The target is a NIPSNAP domain-containing protein from Pseudomonadota: MNHYLIELYTPNAVWQALPIQERQQYLADVGAAMGGLSNLGVELLTLTEIDTAVDQSSHHRFMGIWRFPNQQARDALLTGIQASGWYDYFDHVNAAGTEGDFQQHLDALAKF

The starting binder was an antibody Fv: VH: EVTLKESGPALVKPTQTLTLTCTFSGFSLTSYRFVAGWIRQPPGKALEWLANINRIDKKYYNPSLKNRLTISKDTSKNQVVLTMTNMDPVDTATYYCARLKFGVFDVWGQGTMVTVSS VL: DIQMTQSPSSLSASVGDRVTITCLASEDILIFVAWYQQKPGKAPKLLIYAADTLESGVPSRFSGSGSGTDYTLTISSLQPEDFATYYCQQGRSTHFTFGGGTKVEIK

Here is the predicted structure of the unmutated complex.
């Protein structure tokens, strides 16, 4: 069963206080570490800036969408993000879910 | 080259407070990569993680020792400091400081032996 | 906290032997395991991280493997300088824990 993670994040004041060369090196370090997770089936679907002109848009500036073959792969990404110190530099929220079914989703909403 | 050096008393009496200092050379505590921790090892026994601190002063403590530990840093001296209260003979150990990188201790100090006895 | 059970606690081996050391975690550690070598009177030295990745400068006779709760350090052909105590460490949680150690002695 596919698992999904949506990330929304915004660089914070700590990030903005870093010299640009240090920001670049940190992001290179994170990118290299993320490459090691591909063997677990961690799949990046997109990393992009958020289009803030969209109605009901998030307050965050960036988003990532990931797919995983199982919960273990998702938890490995989350562990790696924590270990990298990402949350020190980015205000961040996660939404996690699994492969859905349209009718089951509507039923769940009706019962909420 | 990054080196770490522990300093502090070799002998502490029971109930006293231990203060240990780790001095970094070749690496700044203001670095984006700065995370440091303390690990101890009783003679002939396994390693035990104590605490760590990062660049923005975020701190983590071993839960079994949390009430006895304080970690801090002094960026002007490029030093990390560990304080451990109410020392007991079972706390006799070699104390190491180490740099933490992605959950792994990649550079270690030489260690300092601390004996707790009357 | 995640407990790490390391086995054996000690072993005797000859130069040229293949040596395996295992670590069992009390819960899934998602490949976030490191291995350290420690010689008497010295600080630990990082050998392997992320279960199977060698630290720079570590000889290729060292290898790591495993998944879930079960992890292994292998020395393919033991050398005189490899007689030491080896420790595993989990990095999944922010409350790091080490295995009890495996002392590798000359036979």
């Amino acid at each position: 069963m596919n698992h999904y993670l949506i990330e929304l994040y915004t660089p914070n004041a700590v990030w903005q206080a870093l010299p640009i060369q240090e920001r670049q090196q940190y992001l290179a370090d994170v990118g290299a570490a993320m490459g090691g997770l591909s063997n677990l089936g961690v799949e990046l679907l997109t990393l992009t800036e958020i289009d803030t002109a969209v109605d009901q848009s998030s307050h965050h500036r960036f988003m990532g969408i990931w797919r995983f073959p199982n919960q273990q792969a998702r938890d490995a990404l989350l562990t790696g993000i924590q270990a990298s110190g990402w949350y020190d530099y980015f205000d961040h929220v996660n939404a996690a879910g699994t492969e859905g079914d349209f009718q089951q989703h509507l039923d769940a909403l009706a019962k909420f | 080259e990054v080196t770490l050096k522990e300093s502090g008393p070799a002998l502490v009496k029971p109930t006293q407070t231990l203060t240990l200092t780790c001095t970094f050379s070749g690496f700044s505590l203001t670095s984006y990569r700065f995370v440091a921790g303390w690990i101890r090892q009783p003679p002939g026994k396994a390693l035990e993680w104590l605490a760590n601190i990062n660049r923005i002063d975020k701190k983590y403590y071993n839960p079994s020792l949390k009430n006895r530990l304080t970690i801090s840093k002094d960026t002007s001296k490029n030093q990390v400091v560990l304080t451990m209260t109410n020392m007991d003979p079972v706390d006799t150990a070699t104390y190491y400081c180490a740099r933490l990188k992605f959950g792994v201790f990649d550079v270690w100090g030489q260690g300092t032996m601390v004996t707790v006895s009357s | 906290d995640i407990q790490m059970t390391q086995s054996p606690s000690s072993l005797s081996a000859s130069v040229g032997d293949r040596v395996t050391i295992t670590c069992l975690a009390s819960e899934d550690i998602l490949i976030f395991v490191a291995w350290y070598q420690q010689k008497p009177g010295k600080a630990p030295k990082l050998l392997i991280y992320a279960a199977d990745t060698l630290e720079s400068g570590v000889p290729s006779r060292f290898s790591g493997s495993g998944s879930g709760t079960d992890y292994t350090l292998t020395i393919s052909s033991l050398q005189p300088e490899d007689f030491a105590t080896y420790y595993c460490q989990q990095g999944r949680s922010t409350h790091f824990t080490f295995g009890g150690g495996t002392k590798v002695e000359i036979k």

The site was mostly helical. On the target, the heavy chain (HC) met L18, E22, Q25, Y26, D29 and A33, along with S84, D88 and Y89, while the light chain (LC) met L40 and the stretch from Q72 to G80. Binder residues are always marked HC or LC, and unmarked residues belong to the target. Numbering runs sequentially along each chain and follows no antibody scheme. All structures were modeled, so every effect on binding is a prediction, not a measurement.

## Step 1: HC F102M + LC R92Y

HC F102, in CDR-H3, rested against target D29, A33 and S84, while LC R92 only grazed D75 and T79. Replacing them with methionine and tyrosine gave a large predicted loss, and the starting design remained the current lead. The variant could not be placed reliably on the target. Flexible methionine may have been a poor substitute for a flat ring, but the two replacements were not separated.

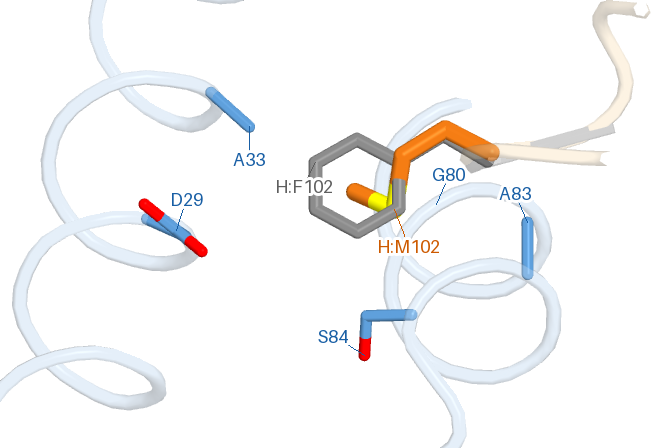
HC F102M near target D29, A33 and S84, with the old side chain in gray, the new one in orange and target residues in blue. In every panel, a dashed line is a polar contact in that particular model; some don't hold up in repeat predictions, and the text doesn't count them.

## Step 2: LC L30N + LC F32N

Both CDR-L1 positions became asparagine. LC L30 had lain against Q72, D75 and A76, and LC F32 against A76, T79 and G80. The calculation strongly disfavored the pair, and no dependable pose emerged. Alanine and glycine leave a helix surface open to broad nonpolar side chains, which small amides probably could not match.

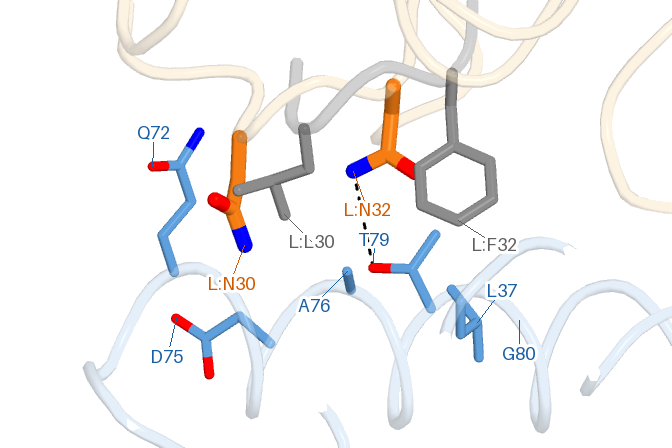
LC L30N + LC F32N beside target Q72, D75, A76, T79 and G80.

## Step 3: HC V35N + HC R55L

HC V35 had no lasting contact with the target, and HC R55, in CDR-H2, brushed V14, L18 and Y89. Predicted binding was essentially unchanged, so the pair was not adopted. HC N35 also made no stable contact, and HC L55 only just reached Y89. Elsewhere, HC Y32 added a backbone hydrogen bond to E22 and HC F102 met V30, with no evident net benefit.

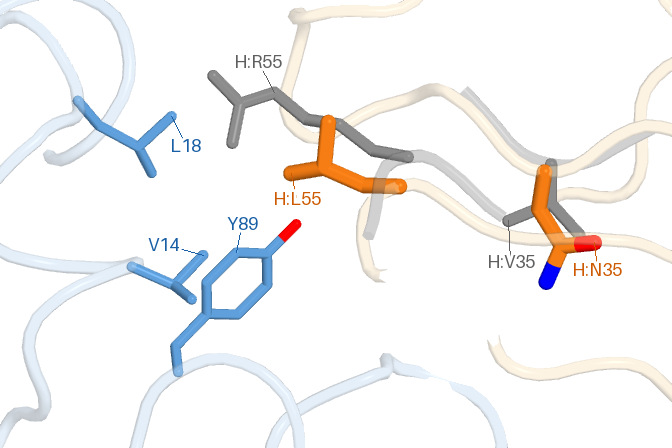
HC V35N + HC R55L, with target V14, L18 and Y89.

## Step 4: HC I56R + HC K58R

Arginine replaced two CDR-H2 residues facing D88: HC I56, which leaned on it, and HC K58, which formed a salt bridge with it. Predicted affinity decreased sharply. No trustworthy pose was obtained, although the added positive charge might seem suited to an aspartate. The patch may need the compact shape of isoleucine, the geometry of lysine, or both.

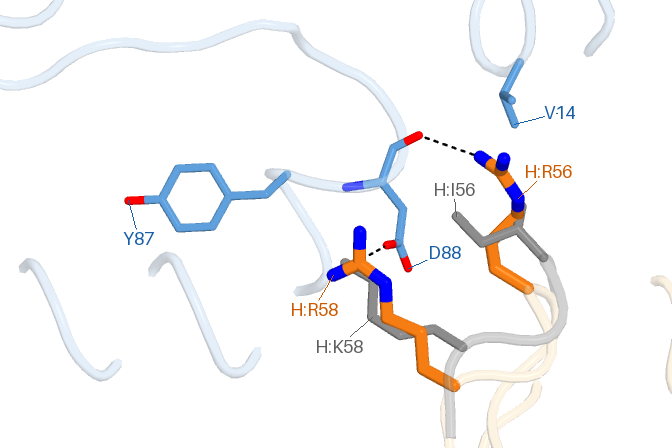
HC I56R + HC K58R near target V14, Y87 and D88.

## Step 5: HC Y32K + HC K58R

HC Y32, in CDR-H1, nestled among L18, E22, Q25 and Y26, with a hydrogen bond to D29 and a backbone hydrogen bond to Y89. It became lysine, while HC K58, the partner of D88, became arginine. The result was a large predicted loss, with the binding mode left uncertain. Lysine probably could not reproduce the ring's packing, even beside acidic residues. However, HC K58R was shared with step 4 and could have contributed to both losses.

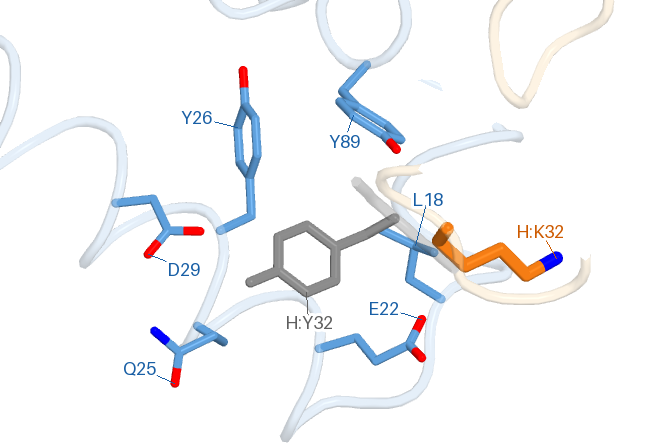
HC Y32K, with the variant laid onto the earlier design's pose, among target L18, E22, Q25, Y26, D29 and Y89.

## Step 6: HC S31D + LC F32Y

HC S31, in faint contact with E22, became aspartate, and LC F32 gained a hydroxyl over A76, T79 and G80. Predicted affinity stayed about level, and the current lead was kept. LC Y32 still covered A76 and T79 and formed hydrogen bonds to the backbone of A76 and G80. HC D31 put a negative charge close to E22. Repulsion may have offset the new bonds, or both effects may have been small.

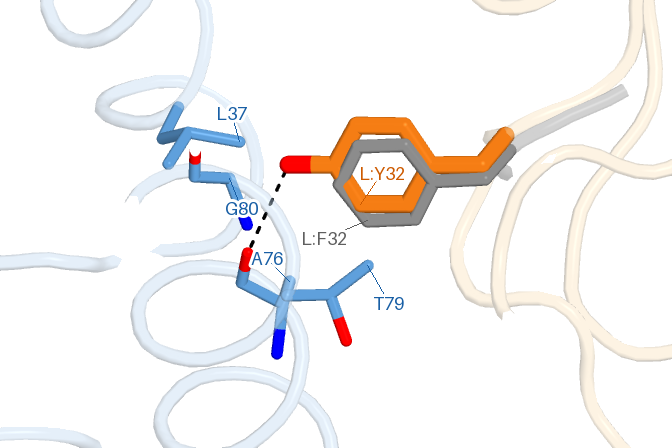
LC F32Y against target L37, A76, T79 and G80.

## Step 7: HC F102N + LC L30N

Asparagine replaced HC F102, which touched D29, A33 and S84, and LC L30, which touched Q72, D75 and A76. Predicted binding was greatly reduced, and the complex could not be modeled with confidence. Each chain had given up a nonpolar contact residue, a likely cause that agreed with steps 1 and 2 without showing which position mattered more.

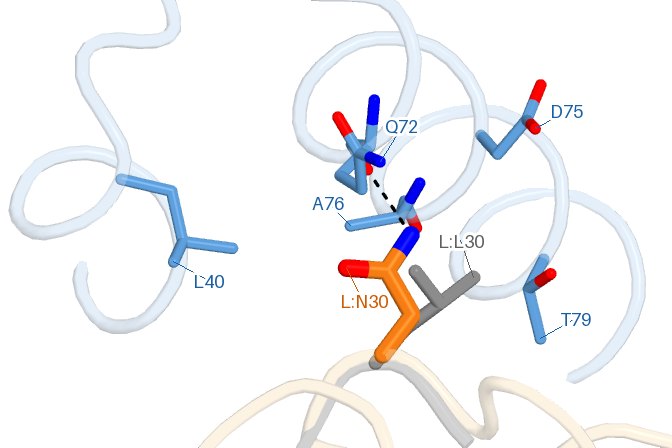
LC L30N near target Q72, D75 and A76.

## Step 8: HC R55L + HC K101H

HC R55 skimmed V14, L18 and Y89, while HC K101, in CDR-H3, had no consistent target partner. The calculation favored leucine and histidine here, and this variant became the current lead.

HC H101 formed a hydrogen bond to D29, and HC L55 lightly touched L18 and Y89. Their neighbors adjusted too: HC S31 gained a hydrogen bond to E22, and HC F102 reached Y26. HC Y32 exchanged its backbone hydrogen bond to Y89 for one to E22 and lost its packing against L18. Since HC R55L had been part of a neutral pair in step 3, the histidine was a plausible contributor, but it was never tested alone.

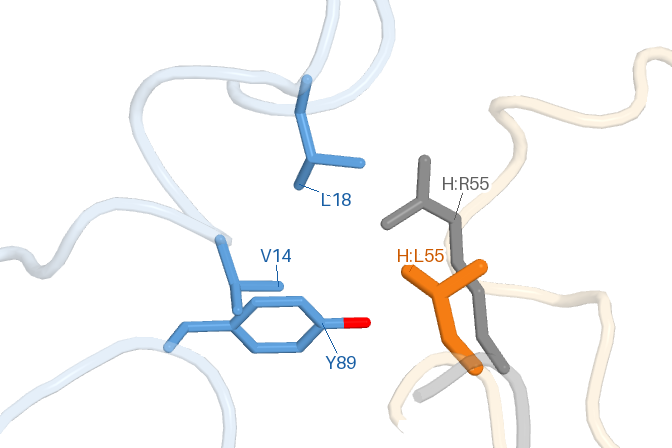
HC R55L beside target V14, L18 and Y89.

## Step 9: HC R33S + LC I31V

In the current lead, HC R33 formed a salt bridge with D29 and LC I31 sat against L40. Shortening both side chains decreased predicted affinity, so neither replacement was kept. HC S33 had no persistent contact, and LC V31 scarcely reached L40. The missing charge pair, the thinner nonpolar contact, or both probably outweighed new packing between HC L55 and Y89.

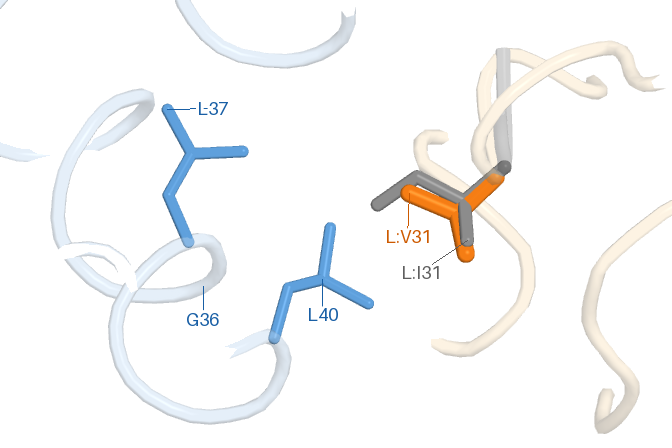
LC I31V near target G36, L37 and L40.

## Step 10: HC V35H + HC Y60R

HC V35 did not engage the target, and HC Y60, in CDR-H2, made only glancing contact with Q82. The calculation had no clear preference between this variant and the current lead, which stayed in place. HC H35 likewise found no partner and HC R60 remained marginal at Q82, consistent with an interface that had hardly changed.

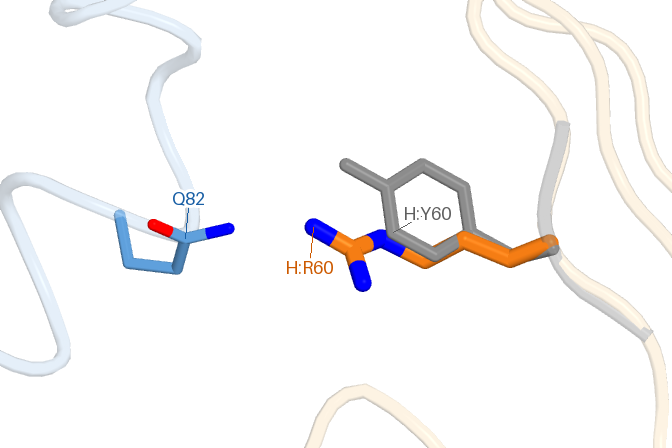
HC Y60R beside target Q82.

## Step 11: HC A36I + HC Y60R

The same replacement of HC Y60, at the fringe of Q82, was paired with isoleucine for HC A36, which had no stable target contact. Predicted binding improved, and both were carried forward. HC I36 did not engage the target either, and HC R60 still only grazed Q82. HC Y32 gained packing against D29, while HC H101 lost its hydrogen bond to that residue. Comparison with step 10 suggested an indirect effect of HC I36 on how CDR-H1 was supported, though it did not isolate one.

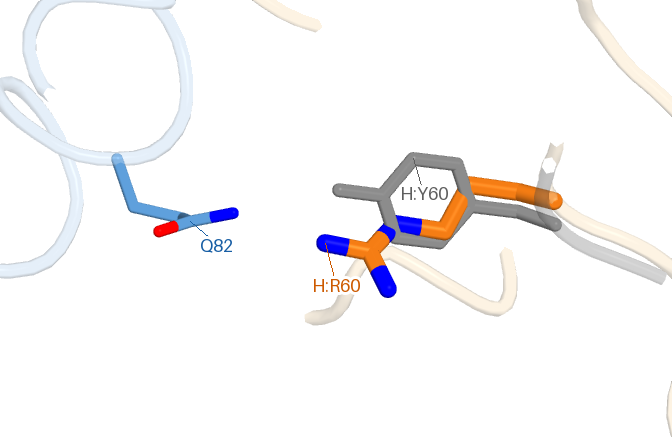
HC Y60R and the neighboring target residue Q82.

## Step 12: HC L29M + HC T30S

In CDR-H1, HC L29 had no regular contact with the target, and HC T30 lightly touched L18 and E22. These conservative replacements produced a predicted gain and entered the current lead. HC M29 stayed out of contact, HC S30 brushed only L18, and HC L55 settled against Y89. A small shift in the loops was possible, but the contacts at the replaced positions did not explain the gain.

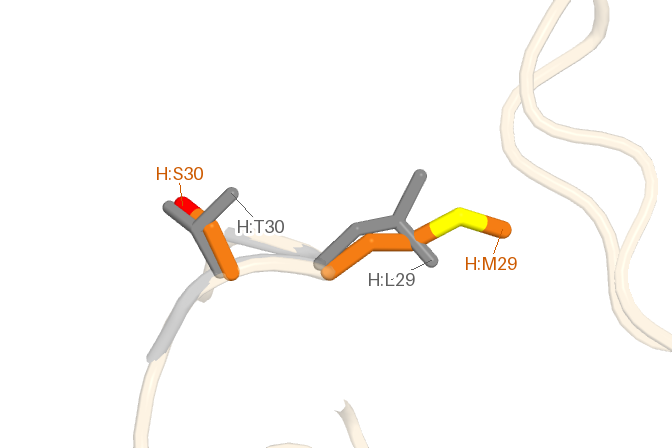
HC L29M + HC T30S, with no target residue close enough to be drawn.

## Step 13: HC F102Q + LC L30K

HC F102 now lay across Y26, D29, V30, A33 and S84, and LC L30 still met Q72, D75 and A76. With glutamine and lysine in their places, predicted affinity decreased steeply. HC Q102 made only weak contacts around the ring's former site, while LC K30 kept D75 and A76 but lost Q72. A polar amide probably filled this largely nonpolar patch poorly, although the lysine may have shared the cost.

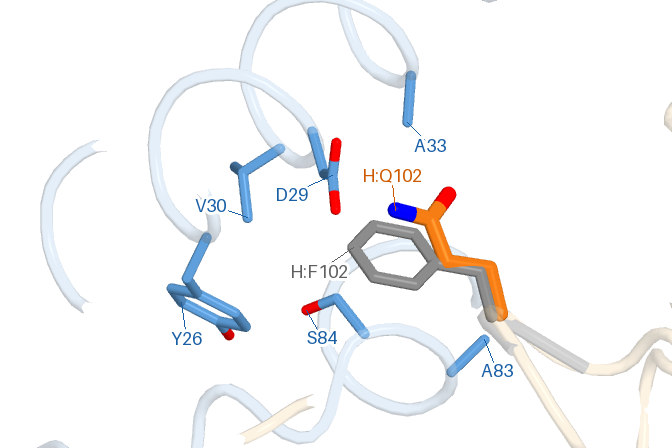
HC F102Q among target Y26, D29, V30, A33, A83 and S84.

## Step 14: HC Y32N + HC I56Y

HC Y32 was packed against E22, Q25, Y26 and D29, with a hydrogen bond to D29 and a backbone one to E22. HC I56 rested on V14 and D88. Replacing both was heavily disfavored by the calculation. HC N32 retained just a trace of contact with E22, HC Y56 lay against V14 and L18 but no longer D88, and HC L55 lost its packing with Y89. Asparagine was probably too short to span the tyrosine's site, and the lost D88 contact may have added to the effect.

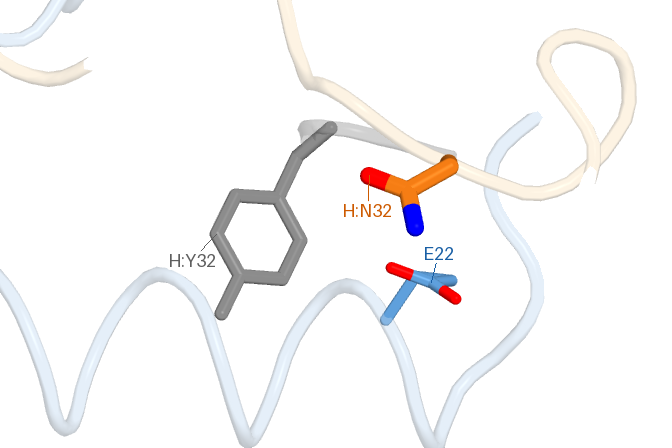
HC Y32N near target E22, with the old binder laid onto the new pose.

## Step 15: HC S30N + LC F32Y

HC S30 sat at the edge of L18, and LC F32 covered A76, T79 and G80. Asparagine and tyrosine left predicted binding about the same and were not retained. HC N30 brushed L18 and E22. LC Y32 preserved the ring's packing and again formed hydrogen bonds to the backbone of A76 and G80. Together with step 6, this suggested that the hydroxyl was tolerated but added little, perhaps because its new bonds merely replaced bonds to water.

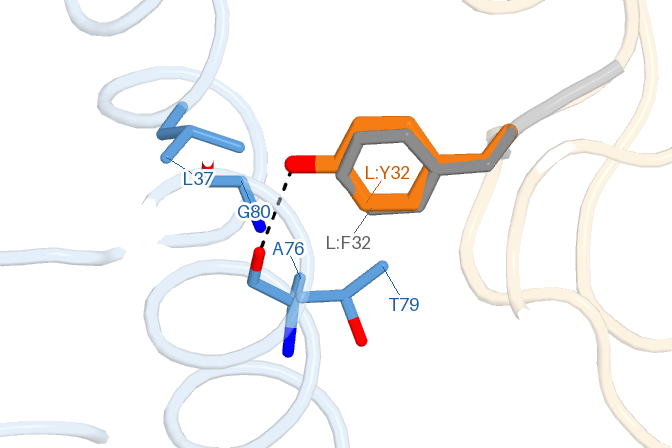
LC F32Y beside target L37, A76, T79 and G80.

## Step 16: HC S30V + HC F102V

Valine replaced both HC S30, in slight contact with L18, and HC F102, which spanned Y26, D29, V30, A33 and S84. Predicted binding was reduced. HC V30 only skimmed L18 and E22, HC V102 packed against A83 alone, and HC L55 lost its hold on Y89. Valine probably lacked the ring's reach, suggesting that nonpolar character alone was not enough at HC position 102.

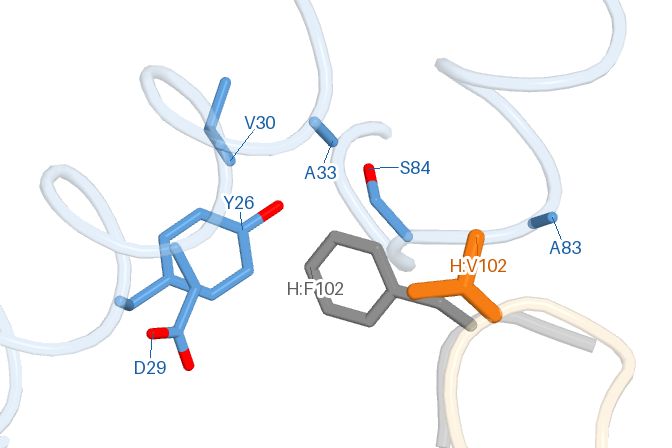
HC F102V with target Y26, D29, V30, A33, A83 and S84.

## Step 17: HC L55F + LC V33L

HC L55 leaned on Y89, and LC V33 had no sustained target contact. Enlarging both brought a predicted loss, and the current lead stood. HC F55 touched L18 as well as Y89, HC Y32 gained a hydrogen bond to the backbone of Y26, and LC L33 remained out of contact. These contacts did not account for the loss; crowding from either larger side chain was one possibility.

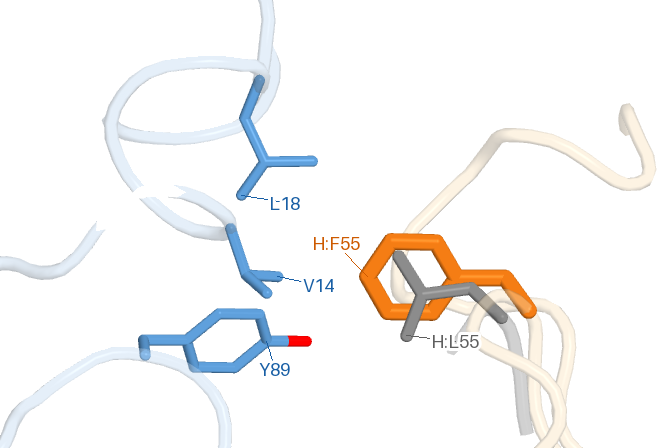
HC L55F near target V14, L18 and Y89.

## The resulting design and the target's preferences

The best design overall came from step 12: VH: EVTLKESGPALVKPTQTLTLTCTFSGFSMSSYRFVIGWIRQPPGKALEWLANINLIDKKRYNPSLKNRLTISKDTSKNQVVLTMTNMDPVDTATYYCARLHFGVFDVWGQGTMVTVSS VL: DIQMTQSPSSLSASVGDRVTITCLASEDILIFVAWYQQKPGKAPKLLIYAADTLESGVPSRFSGSGSGTDYTLTISSLQPEDFATYYCQQGRSTHFTFGGGTKVEIK

It carried HC L29M + HC T30S + HC A36I + HC R55L + HC Y60R + HC K101H, with the light chain unchanged. Its predicted gain over the start was large, and its interface was modeled with confidence.

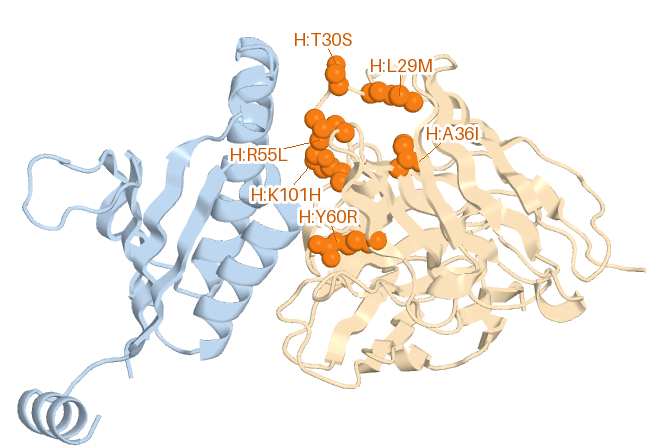
The whole final complex, with the target in pale blue, the binder in pale orange and side chains that differ from the start as orange spheres.

The predictions favored aromatic rings at HC Y32, along the target helix from E22 to D29, and at HC F102, across Y26, D29, V30, A33 and S84. They also favored nonpolar CDR-L1 residues: LC L30 against Q72, D75 and A76, LC I31 against L40, and phenylalanine or tyrosine at LC position 32 over A76 and G80. In the best model, D88 was held by a hydrogen bond from HC N54, packing from HC I56 and a salt bridge from HC K58. HC S31 formed a hydrogen bond to E22, and HC L55 rested on Y89.

Because replacements came in pairs, these preferences remain inferences. The calculation disfavored variants that put small, polar or flexible residues in place of the main rings, made LC L30 polar, placed arginines at HC positions 56 and 58, or shortened HC R33 and LC I31 together. Extra bulk or hydrogen bonds did not ensure improvement. The predicted gains came from replacing residues that had little or no target contact while leaving the main packing residues intact.